Q: The target is the anaphase-promoting complex from the Colletotrichum acutatum species complex.

Target sequence: MEEYLRSQPIPEYSDEEGISMPLDDLGEISGTDTSVEDGENGDQGGDHQDEPEFDPLAVGLKEISNLGKFTVSSHKQGNGVDQLRDDSLKTYWQSDGPQPHKLTVYFIKRVGIRDIRFYVDYNEDESYTPTKIIFKSGTSENNLIQFATMELSTPSGWQIVPVDGAGGGPDGNTLVSYVFQMQILENHQNGKDTHLRSIKIYAADTDTPSIDADMSNRVS

Starting nanobody, numbered sequentially along the chain: QVKLQESGGGLVQPGESLTLSCAVSVRDFSLYILGWYRQAPGKQREMVASINPGDRTRYLDSVKGRFTVSRDNTKNTVKLQMNSLKPEDTAIYYCNAFREEGVYVDDYWGQGTQVTVSS

Predicted structure:
């Protein structure tokens, strides 16, 4: 068992040109409005949540999902990678095989992953809803190191994978990866098969300054 | 073939100094972020110091003021001057060369050099 407990606290760092900003100065700039539109009074509508779409460019991120080759361990006909990747939140990958259910993404070259988000919806998926998930990264399907675990109860909407502290790059928050894997270990109500409606992978956008980089450079 | 070779590790007493050096055989060395990392037994690897292409440096708070990172783009070397060494600085020290080129990265590591601080 090698270094798979990477979620340990990150030591504090200082830049020569700026003041290190602890995360307590949070993204009030970007995240303030998302919580207000959560009013989920169990309505029968299949309507979209009334919240602003995530804008990765505004936070210095660029989607790189299209650079990866997505594979799944199993799927029902008509509910495979194409339905996971089609930008619809109403379609999904549905597994059809033994647990754990695996999504594997292969990149041609090493990428610097900064953010990973996936969409699930307990209100629609019930027992197909993932509840325990392991995330791994490495150089091949046979050489993966776990970097995160998530446990979810009744998730609805975009879930953010904790990439922070996965170690890599000069800031320790860049997941350097040839291969990324999501393993779904458990589903709600002990369901045997899973749904995943979307997943997006982001890298730093080197053409636009990130909010994190601006905060670490504030003094100069 | 890319190669990073650390040197300068050893056994010293508390309060003494060491200089680590790393020779880095990459093309376009001046475009890399160079870094020093360390790993003590039973602990996670942590960044100790880094220096970017513009000579901006970052330090682990516990070494700031004692350690100084520098680079020489004509010799393709990065150095870590470690002053006022303490027993808690005992670790294997690794050199790293990191470069983002768009969404792709180069991320090269040396084999490490042992630093032991004991009385």
């Amino acid at each position: 068992m090698e270094e798979y407990l990477r979620s340990q606290p990150i030591p504090e760092y200082s830049d020569e040109e700026g003041i290190s900003m602890p995360l307590d100065d949070l993204g009030e700039i970007s995240g303030t409005d998302t919580s207000v539109e959560d009013g989920e009074n169990g309505d029968q509508g299949g309507d979209h949540q009334d919240e602003p779409e995530f804008d990765p460019l505004a936070v210095g991120l660029k989607e790189i999902s299209n650079l990866g080759k997505f594979t799944v361990s199993s799927h029902k006909q008509g509910n495979g990678v194409d339905q996971l990747r089609d930008d619809s939140l109403k379609t999904y990958w549905q597994s059809d095989g033994p647990q754990p259910h695996k999504l594997t993404v292969y990149f041609i070259k090493r990428v610097g992953i900064r953010d990973i988000r996936f969409y699930v919806d307990y209100n629609e998926d019930e027992s197909y809803t993932p509840t325990k998930i392991i995330f791994k990264s490495g150089t091949s399907e046979n050489n993966l190191i776990q970097f995160a675990t998530m446990e979810l109860s009744t998730p609805s909407g975009w879930q953010i994978v904790p990439v922070d502290g996965a170690g890599g790059g000069p800031d320790g928050n860049t997941l350097v990866s040839y291969v990324f894997q999501m393993q779904i270990l458990e589903n709600h109500q002990n369901g045997k098969d899973t749904h995943l409606r979307s997943i997006k992978i982001y890298a730093a956008d080197t053409d636009t300054p990130s909010i994190d980089a601006d905060m670490s450079n504030r003094v100069s | 073939q890319v190669k990073l070779q650390e040197s300068g590790g050893g056994l010293v007493q508390p309060g003494e100094s060491l200089t680590l050096s790393c020779a880095v055989s990459v093309r376009d060395f001046s475009l890399y972020i160079l870094g020093w990392y360390r790993q003590a037994p039973g602990k996670q690897r942590e960044m100790v110091a880094s220096i970017n292409p513009g000579d901006r440096t970052r330090y682990l708070d516990s070494v700031k003021g004692r350690f100084t990172v520098s680079r020489d783009n004509t010799k393709n070397t990065v150095k870590l001057q470690m002053n006022s060494l303490k027993p808690e600085d005992t670790a294997i020290y690794y050199c790293n060369a990191f470069r983002e080129e768009g969404v792709y990265v180069d991320d090269y590591w040396g084999q490490g050099t042992q630093v032991t601080v004991s009385s």

A: All structures and changes in binding described here are predictions, not measurements.

Q: The first design makes T57V, G102Q and Y104I in the binder. T57 shares a backbone hydrogen bond with target E16, G102 grazes target T206, and Y104 rests against target L67, K109 and V111. What happens?

A: By the model, it is less likely to bind, so the starting nanobody remains the parent sequence. No reliable pose emerges. Isoleucine may cover the target's patch less well than a ring, though any of the changes could be responsible.

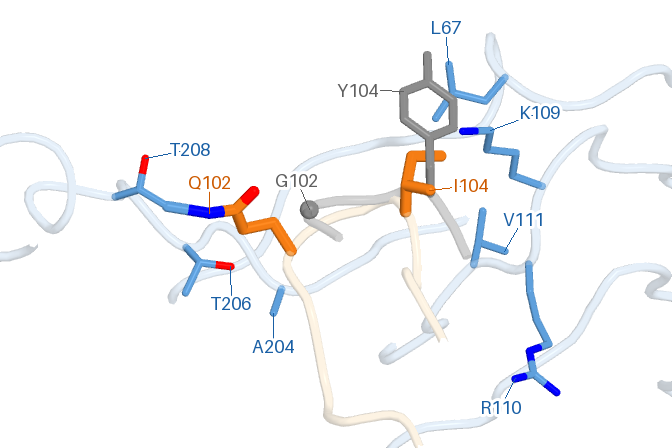
Y104I and G102Q near target L67, V111 and T206, with old side chains gray, new ones orange and target residues blue. In every panel, a dashed line is a polar contact in that particular model; some don't hold up in repeat predictions, and the text doesn't count them.

Q: What about Y59H with E100R? Y59 pairs backbones with target S14, while E100 brushes target T174 and T206.

A: The model rates this more likely to bind, and it becomes the parent sequence. The pose shifts, H59 keeps the backbone bond, and R100 forms a salt bridge with target D171. That attraction may outweigh having the target's positive R114 nearby.

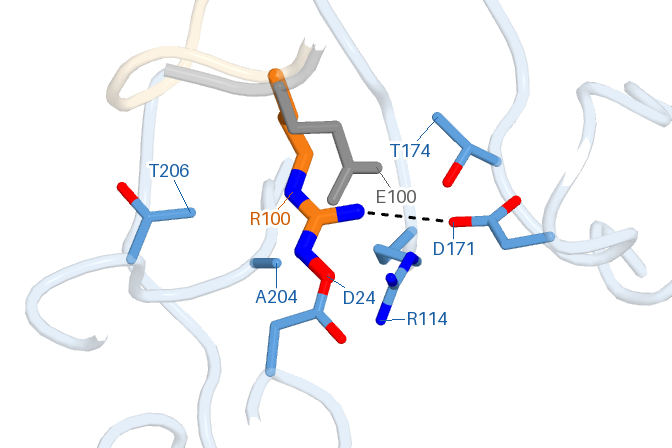
E100R near target D171 and R114, with the old binder overlaid on the new pose.

Q: Next are G54F, R56Y and Y104Q. G54 has no steady contact, R56 skims target E17, I19, M21 and D214, and Y104 covers target L67, K109 and V111.

A: Predicted binding becomes far less likely, and the changes are dropped. There is no dependable pose, but a polar glutamine plausibly suits that largely hydrophobic patch poorly.

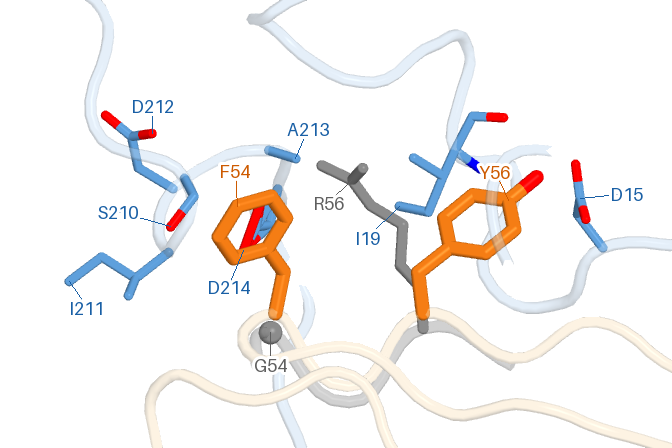
R56Y and G54F, overlaid on the parent pose, near target I19 and D214.

Q: And G54V, R56M and R58N? G54 and R56 have little or no contact, while R58 lies against target D15 in a salt bridge.

A: This is less likely to bind, by the model, and is set aside. The binder sits differently, with none of the new residues in steady contact. Neutral asparagine cannot replace the salt bridge, which may explain the loss.

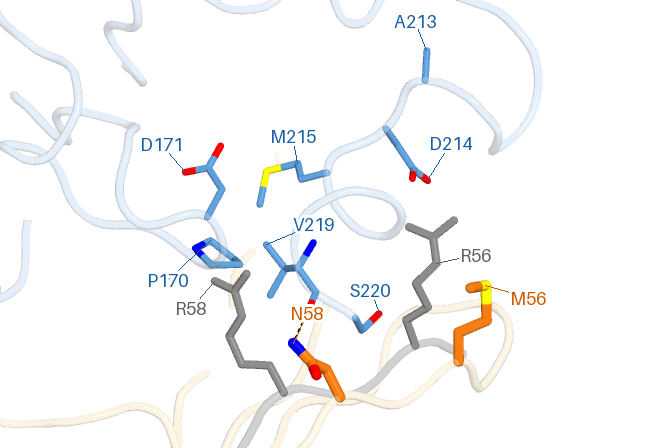
R58N and R56M, shown with target P170, D171 and D214.

Q: How do P53E, G54S and R56T fare? Of the old residues, only R56 reaches the target, and only lightly.

A: The predicted chance of binding is about the same, so the parent sequence stays. In a shifted pose, T56 grazes target E16, while E53 and S54 find no steady partner. These positions seem to contribute little here.

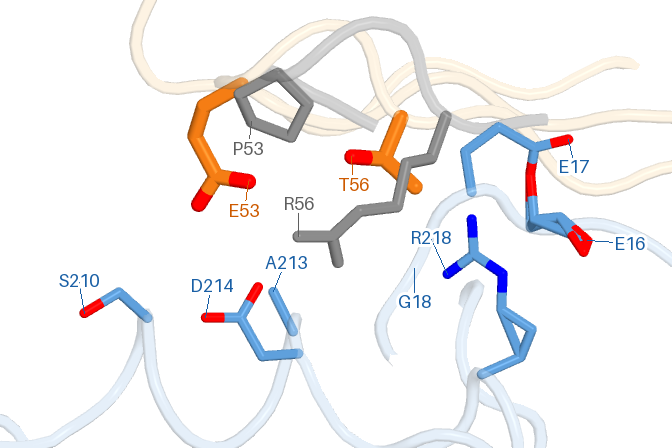
R56T and P53E, shown with target E16, E17 and S210.

Q: What of Y104N with D107N? Y104 sits on the target's L67 patch, and D107 on target V176.

A: The model finds this far less likely to bind, and neither change is kept. It cannot place the binder with confidence. Losing the ring at 104 is again a suspect, although D107N also removes a charge.

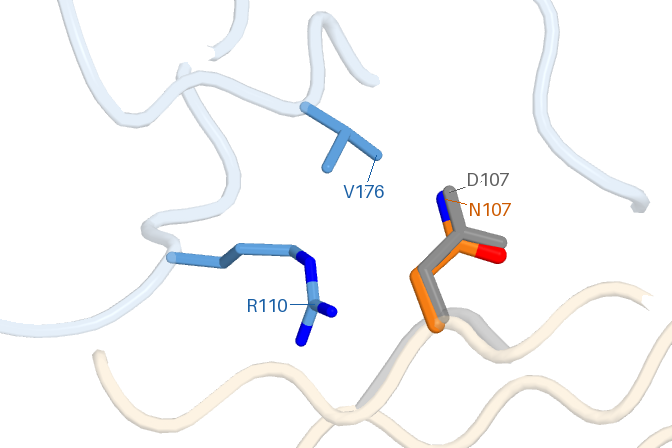
D107N, overlaid on the parent pose, beside target R110 and V176.

Q: Suppose the changes are P53E, D55G and H59Y. P53 and D55 lack steady contacts, and H59 bonds to the backbone of target S14.

A: Binding is about as likely as before, by the model, and the parent sequence stands. The pose shifts, but Y59 makes the same bond. Because that bond uses main-chain atoms, either side chain can probably serve.

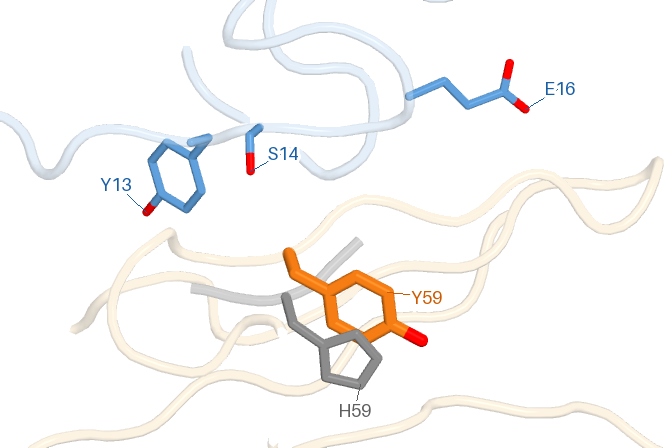
H59Y beside target Y13, S14 and E16.

Q: Now D55G and H59Y come with R100E and E101D. R100 bridges to target D171 near target R114, and E101 has no steady partner.

A: This design is predicted less likely to bind and is discarded. E100 bridges to target R114 instead, the pose moves, position 59 loses its backbone bond, and binder V103 leaves target A203. Since D55G and H59Y are tolerated in the previous design, suspicion falls on positions 100 and 101.

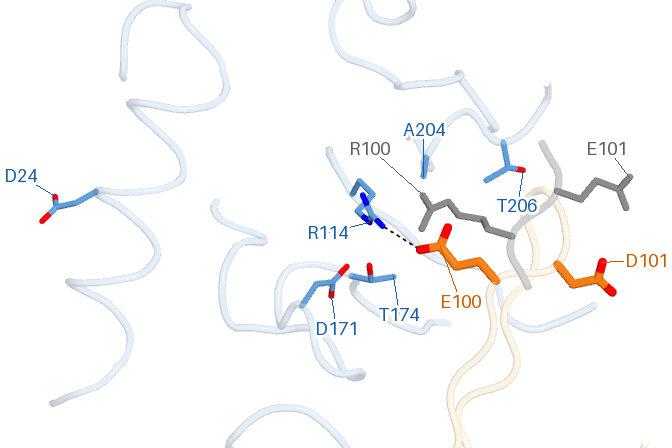
R100E and E101D, shown with target R114 and D171.

Q: What do I33Y and Y104N do? I33 leans on target P170, and Y104 on target L67, K109 and V111.

A: They make binding far less likely in the model, so the parent sequence is unchanged. No trustworthy pose results. Every design lacking a ring at 104 has done poorly so far, so this says little about I33Y.

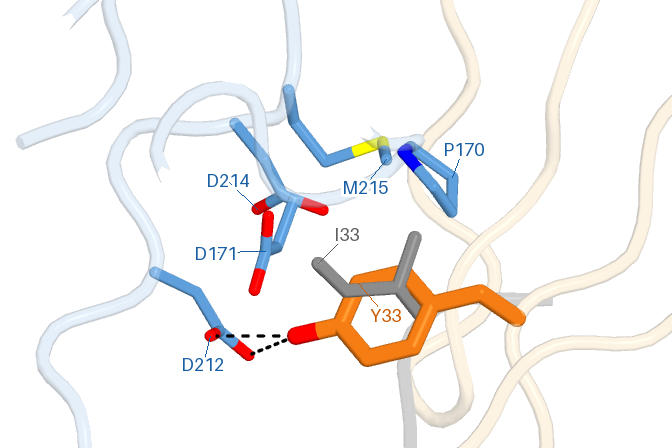
I33Y near target P170 and D171.

Q: Then come P53S, E101R and Y104F. P53 and E101 hold no steady contact, and Y104 occupies that same target patch.

A: This one is more likely to bind, by the model, and becomes the parent sequence. F104 keeps the patch and adds target I108. S53 brushes target P209 and S210, and R101 target D207. As the pose shifts, binder F98 gains target V176 and binder V103 gains target D205. The ring at 104 apparently needs no hydroxyl, though the gain cannot be assigned to one change.

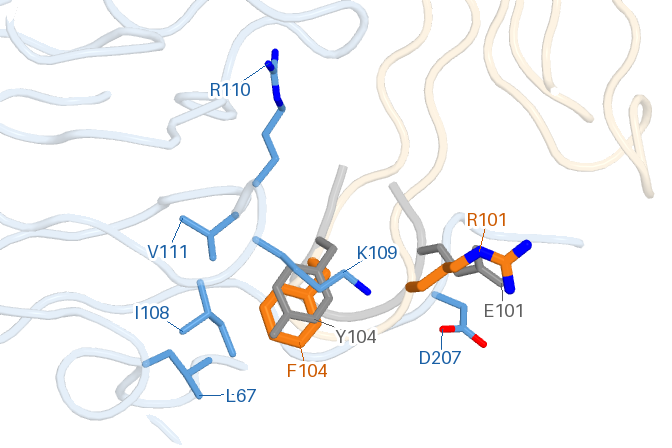
Y104F and E101R with target L67, I108, V111 and D207.

Q: What if H59Y and R100E restore two starting residues? H59 pairs with target S14. R100 now bridges to target D171, lies against target D207 and T208, and hydrogen-bonds through its backbone to T208.

A: Predicted binding is less likely, so H59 and R100 stay. Y59 keeps its bond and adds contact with target E16. E100 bridges to target R114 and bonds to target T174, but sits near the negative D171. Binder V103 trades target K62 and D205 for L67, and F104 loses target I108. Arginine seems to fit this acidic loop better, even though glutamate finds a salt bridge too.

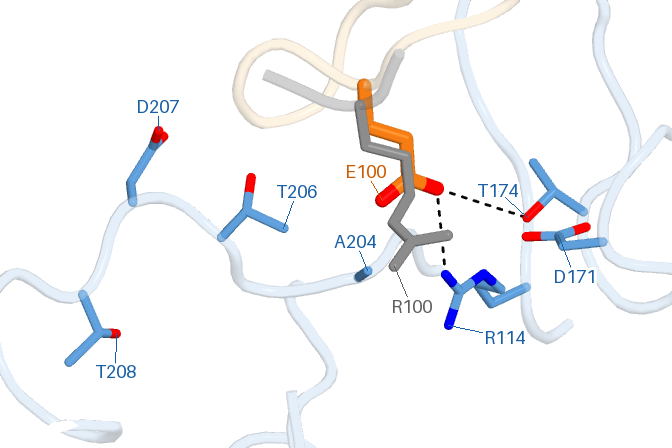
R100E among target R114, D171, T174 and T208.

Q: How about R99K and G102D? R99 grazes target T208, and the backbone of G102 bonds to target D207.

A: The model makes this less likely to bind, and it is not kept. D102 bridges to target K62, and K99 has no steady contact. The pose shifts, separating binder L60 from target P11 and binder V103 from target D205. The new bridge may not repay that lost packing.

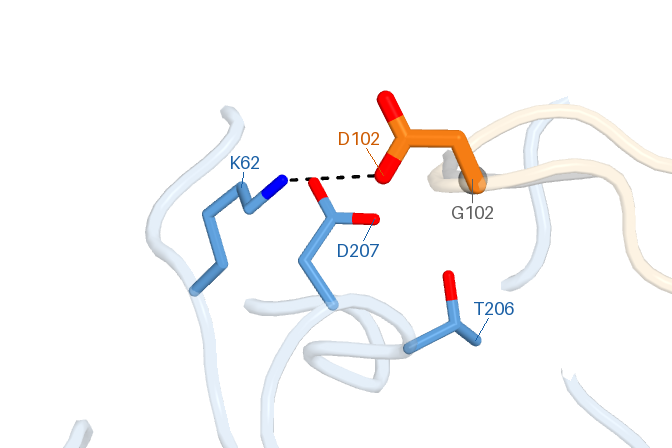
G102D near target K62 and D207, with the old binder overlaid on the new pose.

Q: And S50H with R99V? S50 hydrogen-bonds to the backbone of target P170, and R99 just reaches target T208.

A: Binding is again less likely, by the model, leaving the parent sequence in place. V99 still grazes T208, while H50 presses on P170 without the hydrogen bond. Binder R45 gains target L5, but M47 loses its bond to target Y13 and its contact with P170, and T57 loses its bond to target E16. The larger histidine may push this region apart.

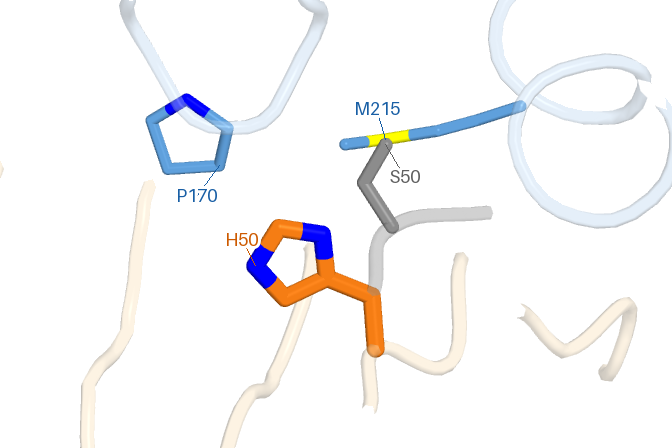
S50H with target P170 and M215.

Q: Next are D28L, I33Y, N96H and G102E. D28 and N96 have no steady contacts, I33 rests on target P170 and T208, and G102 bonds to target D207.

A: The result is predicted more likely to bind, and all four changes enter the parent sequence. Y33 keeps the old contacts, adds target D171 and hydrogen-bonds to target D24. E102 retains the backbone bond and lies against target D205 despite their like charges. H96 grazes P170, and L28 has no steady partner. Elsewhere, binder L31, R58 and F98 gain contacts, while V103, F104 and V105 lose some. Tyrosine's reach and hydroxyl offer a plausible explanation, but its effect is not isolated.

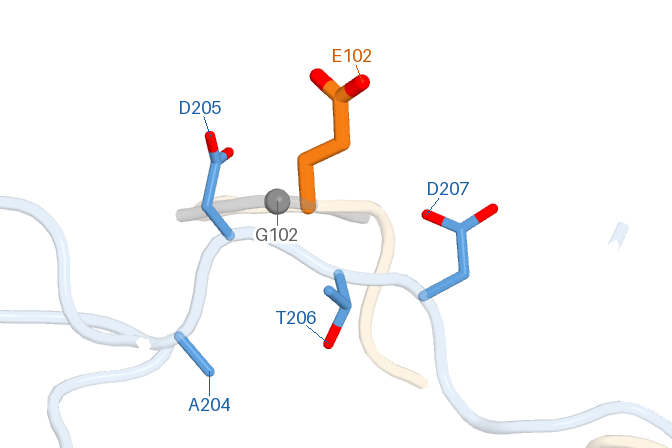
G102E beside target D205 and D207.

Q: What follows from S53R, T57I and R101S? S53 brushes target S210, T57 pairs backbones with target E16, and R101 brushes target D207.

A: By the model, binding is far less likely, and the changes are dropped. No reliable pose is available, and the old contacts do not explain so large a loss.

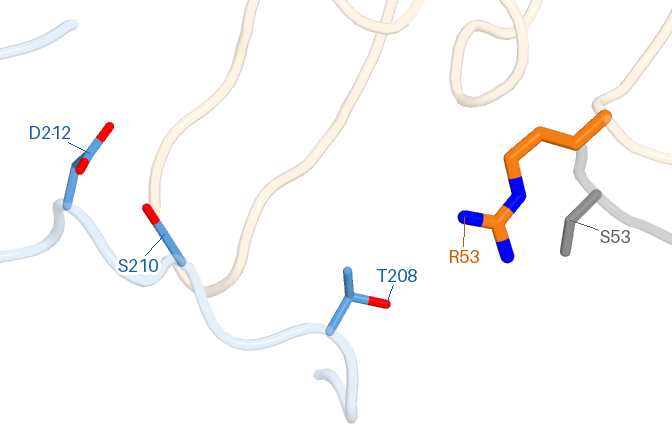
S53R near target T208, S210 and D212.

Q: What about Y33E and H96N? Y33 touches target D24, P170, D171 and T208, while H96 only skims P170.

A: This pair is far less likely to bind in the model, so the parent sequence holds. E33 keeps only P170. The shifted pose gives binder Y37, R58 and R100 new hydrogen bonds, but L31 and Q44 lose contacts. Glutamate probably makes a poor substitute for a ring near the acidic D24 and D171, though H96N may contribute.

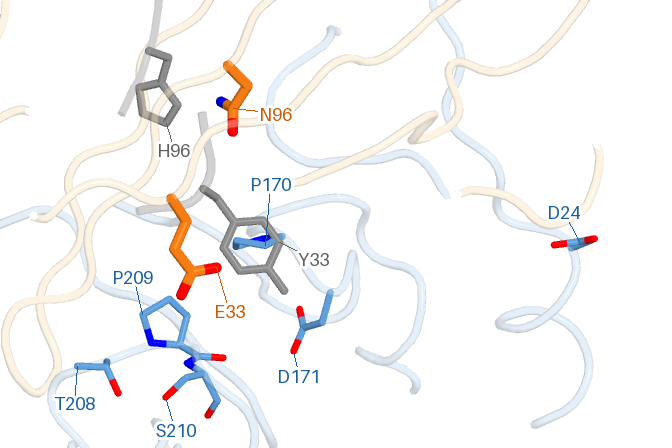
Y33E and H96N with target D24, P170 and D171.

Q: And G54R with T57K? G54 grazes target G18, and T57 has its backbone bond to target E16.

A: The model judges this far less likely to bind, and it is set aside. R54 bridges to target D25, and K57 keeps the bond. The pose shifts, with gains at binder R100 and V105, but L31, R56 and R58 lose contacts with target S210, E17 and G165, respectively. Added positive charge seems insufficient, even beside acidic residues, if it disturbs the fit.

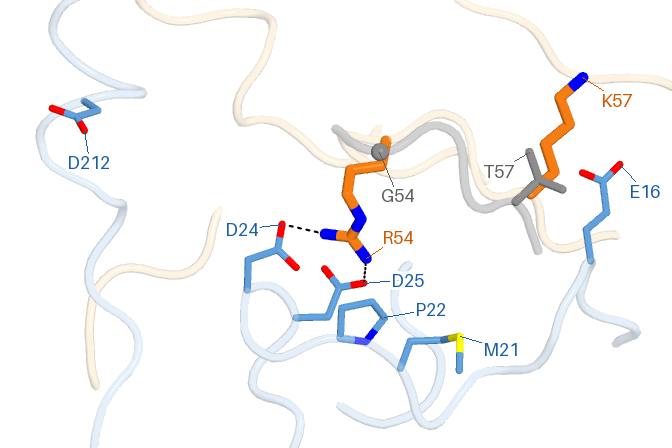
G54R and T57K near target E16, D24 and D25.

Q: How do S30N, T57V, R100T and D107Y fare? S30 has no steady contact, and T57 pairs with target E16. R100 touches target T174 and bonds to target T206 and T208, while D107 bridges to target R110.

A: Predicted binding is far less likely, and none is retained. N30 and T100 have no steady contacts. V57 keeps its bond and rests on E16, and Y107 lies on target R110 and V176 without a salt bridge. The pose shifts, costing binder L31, Q44 and R56 contacts. Losing R100's hydrogen bonds and D107's charge pairing is a likely cause.

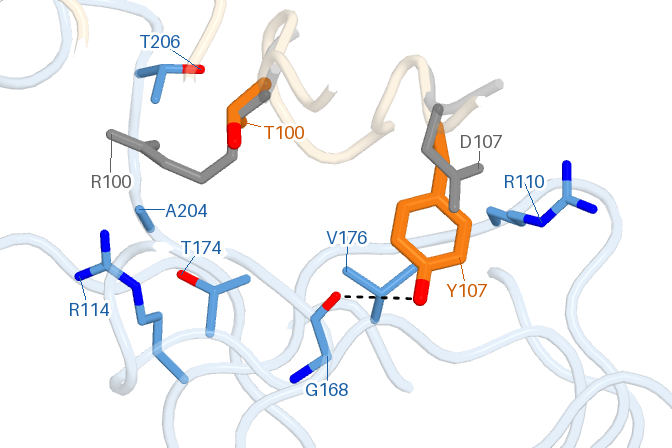
R100T and D107Y with target R110, T174, V176 and T206.

Q: Which design is best overall?

A: The one carrying D28L, I33Y, P53S, Y59H, N96H, E100R, E101R, G102E and Y104F. By the model, it is far more likely to bind than the start, and its interface is predicted with confidence.

Final sequence: QVKLQESGGGLVQPGESLTLSCAVSVRLFSLYYLGWYRQAPGKQREMVASINSGDRTRHLDSVKGRFTVSRDNTKNTVKLQMNSLKPEDTAIYYCHAFRRREVFVDDYWGQGTQVTVSS

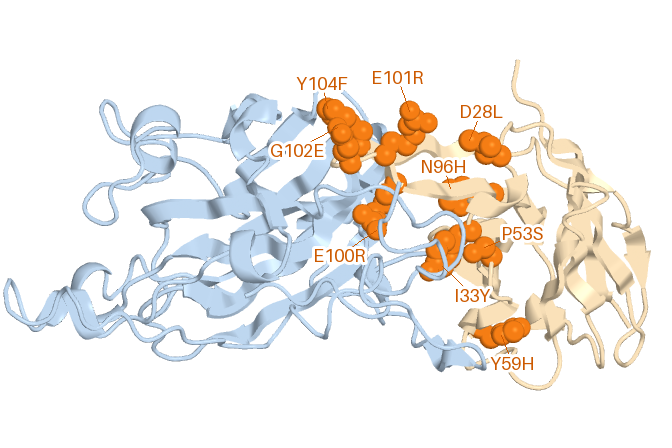
The final complex, with the target pale blue, the binder pale orange and side chains that differ from the start as orange spheres.

Q: What does this target want from a binder?

A: The predictions favor two stretches of backbone pairing. Binder T57, H59 and D61 run along target E16, S14 and E12, and binder V103 and V105 pair with target G112 and R110. Framework residues M47 and L60 add packing on target Y13.

Among side chains, they favor an aromatic ring at binder 104 against target L67, K109 and V111, and arginine at 100 beside the target's T206 to T208 loop. The best design also sets Y33, F98 and a small S50 around target P170, with salt bridges from R56 and R58 to target D15 and from D107 to target R110.

They disfavor losing the ring at 104, placing glutamate at 33 or 100, and adding bulk at 50. Every design replacing T57 also fares worse, even when its backbone bond survives. Because the changes always come in groups, each preference is an inference, and a new salt bridge alone does not ensure better predicted binding.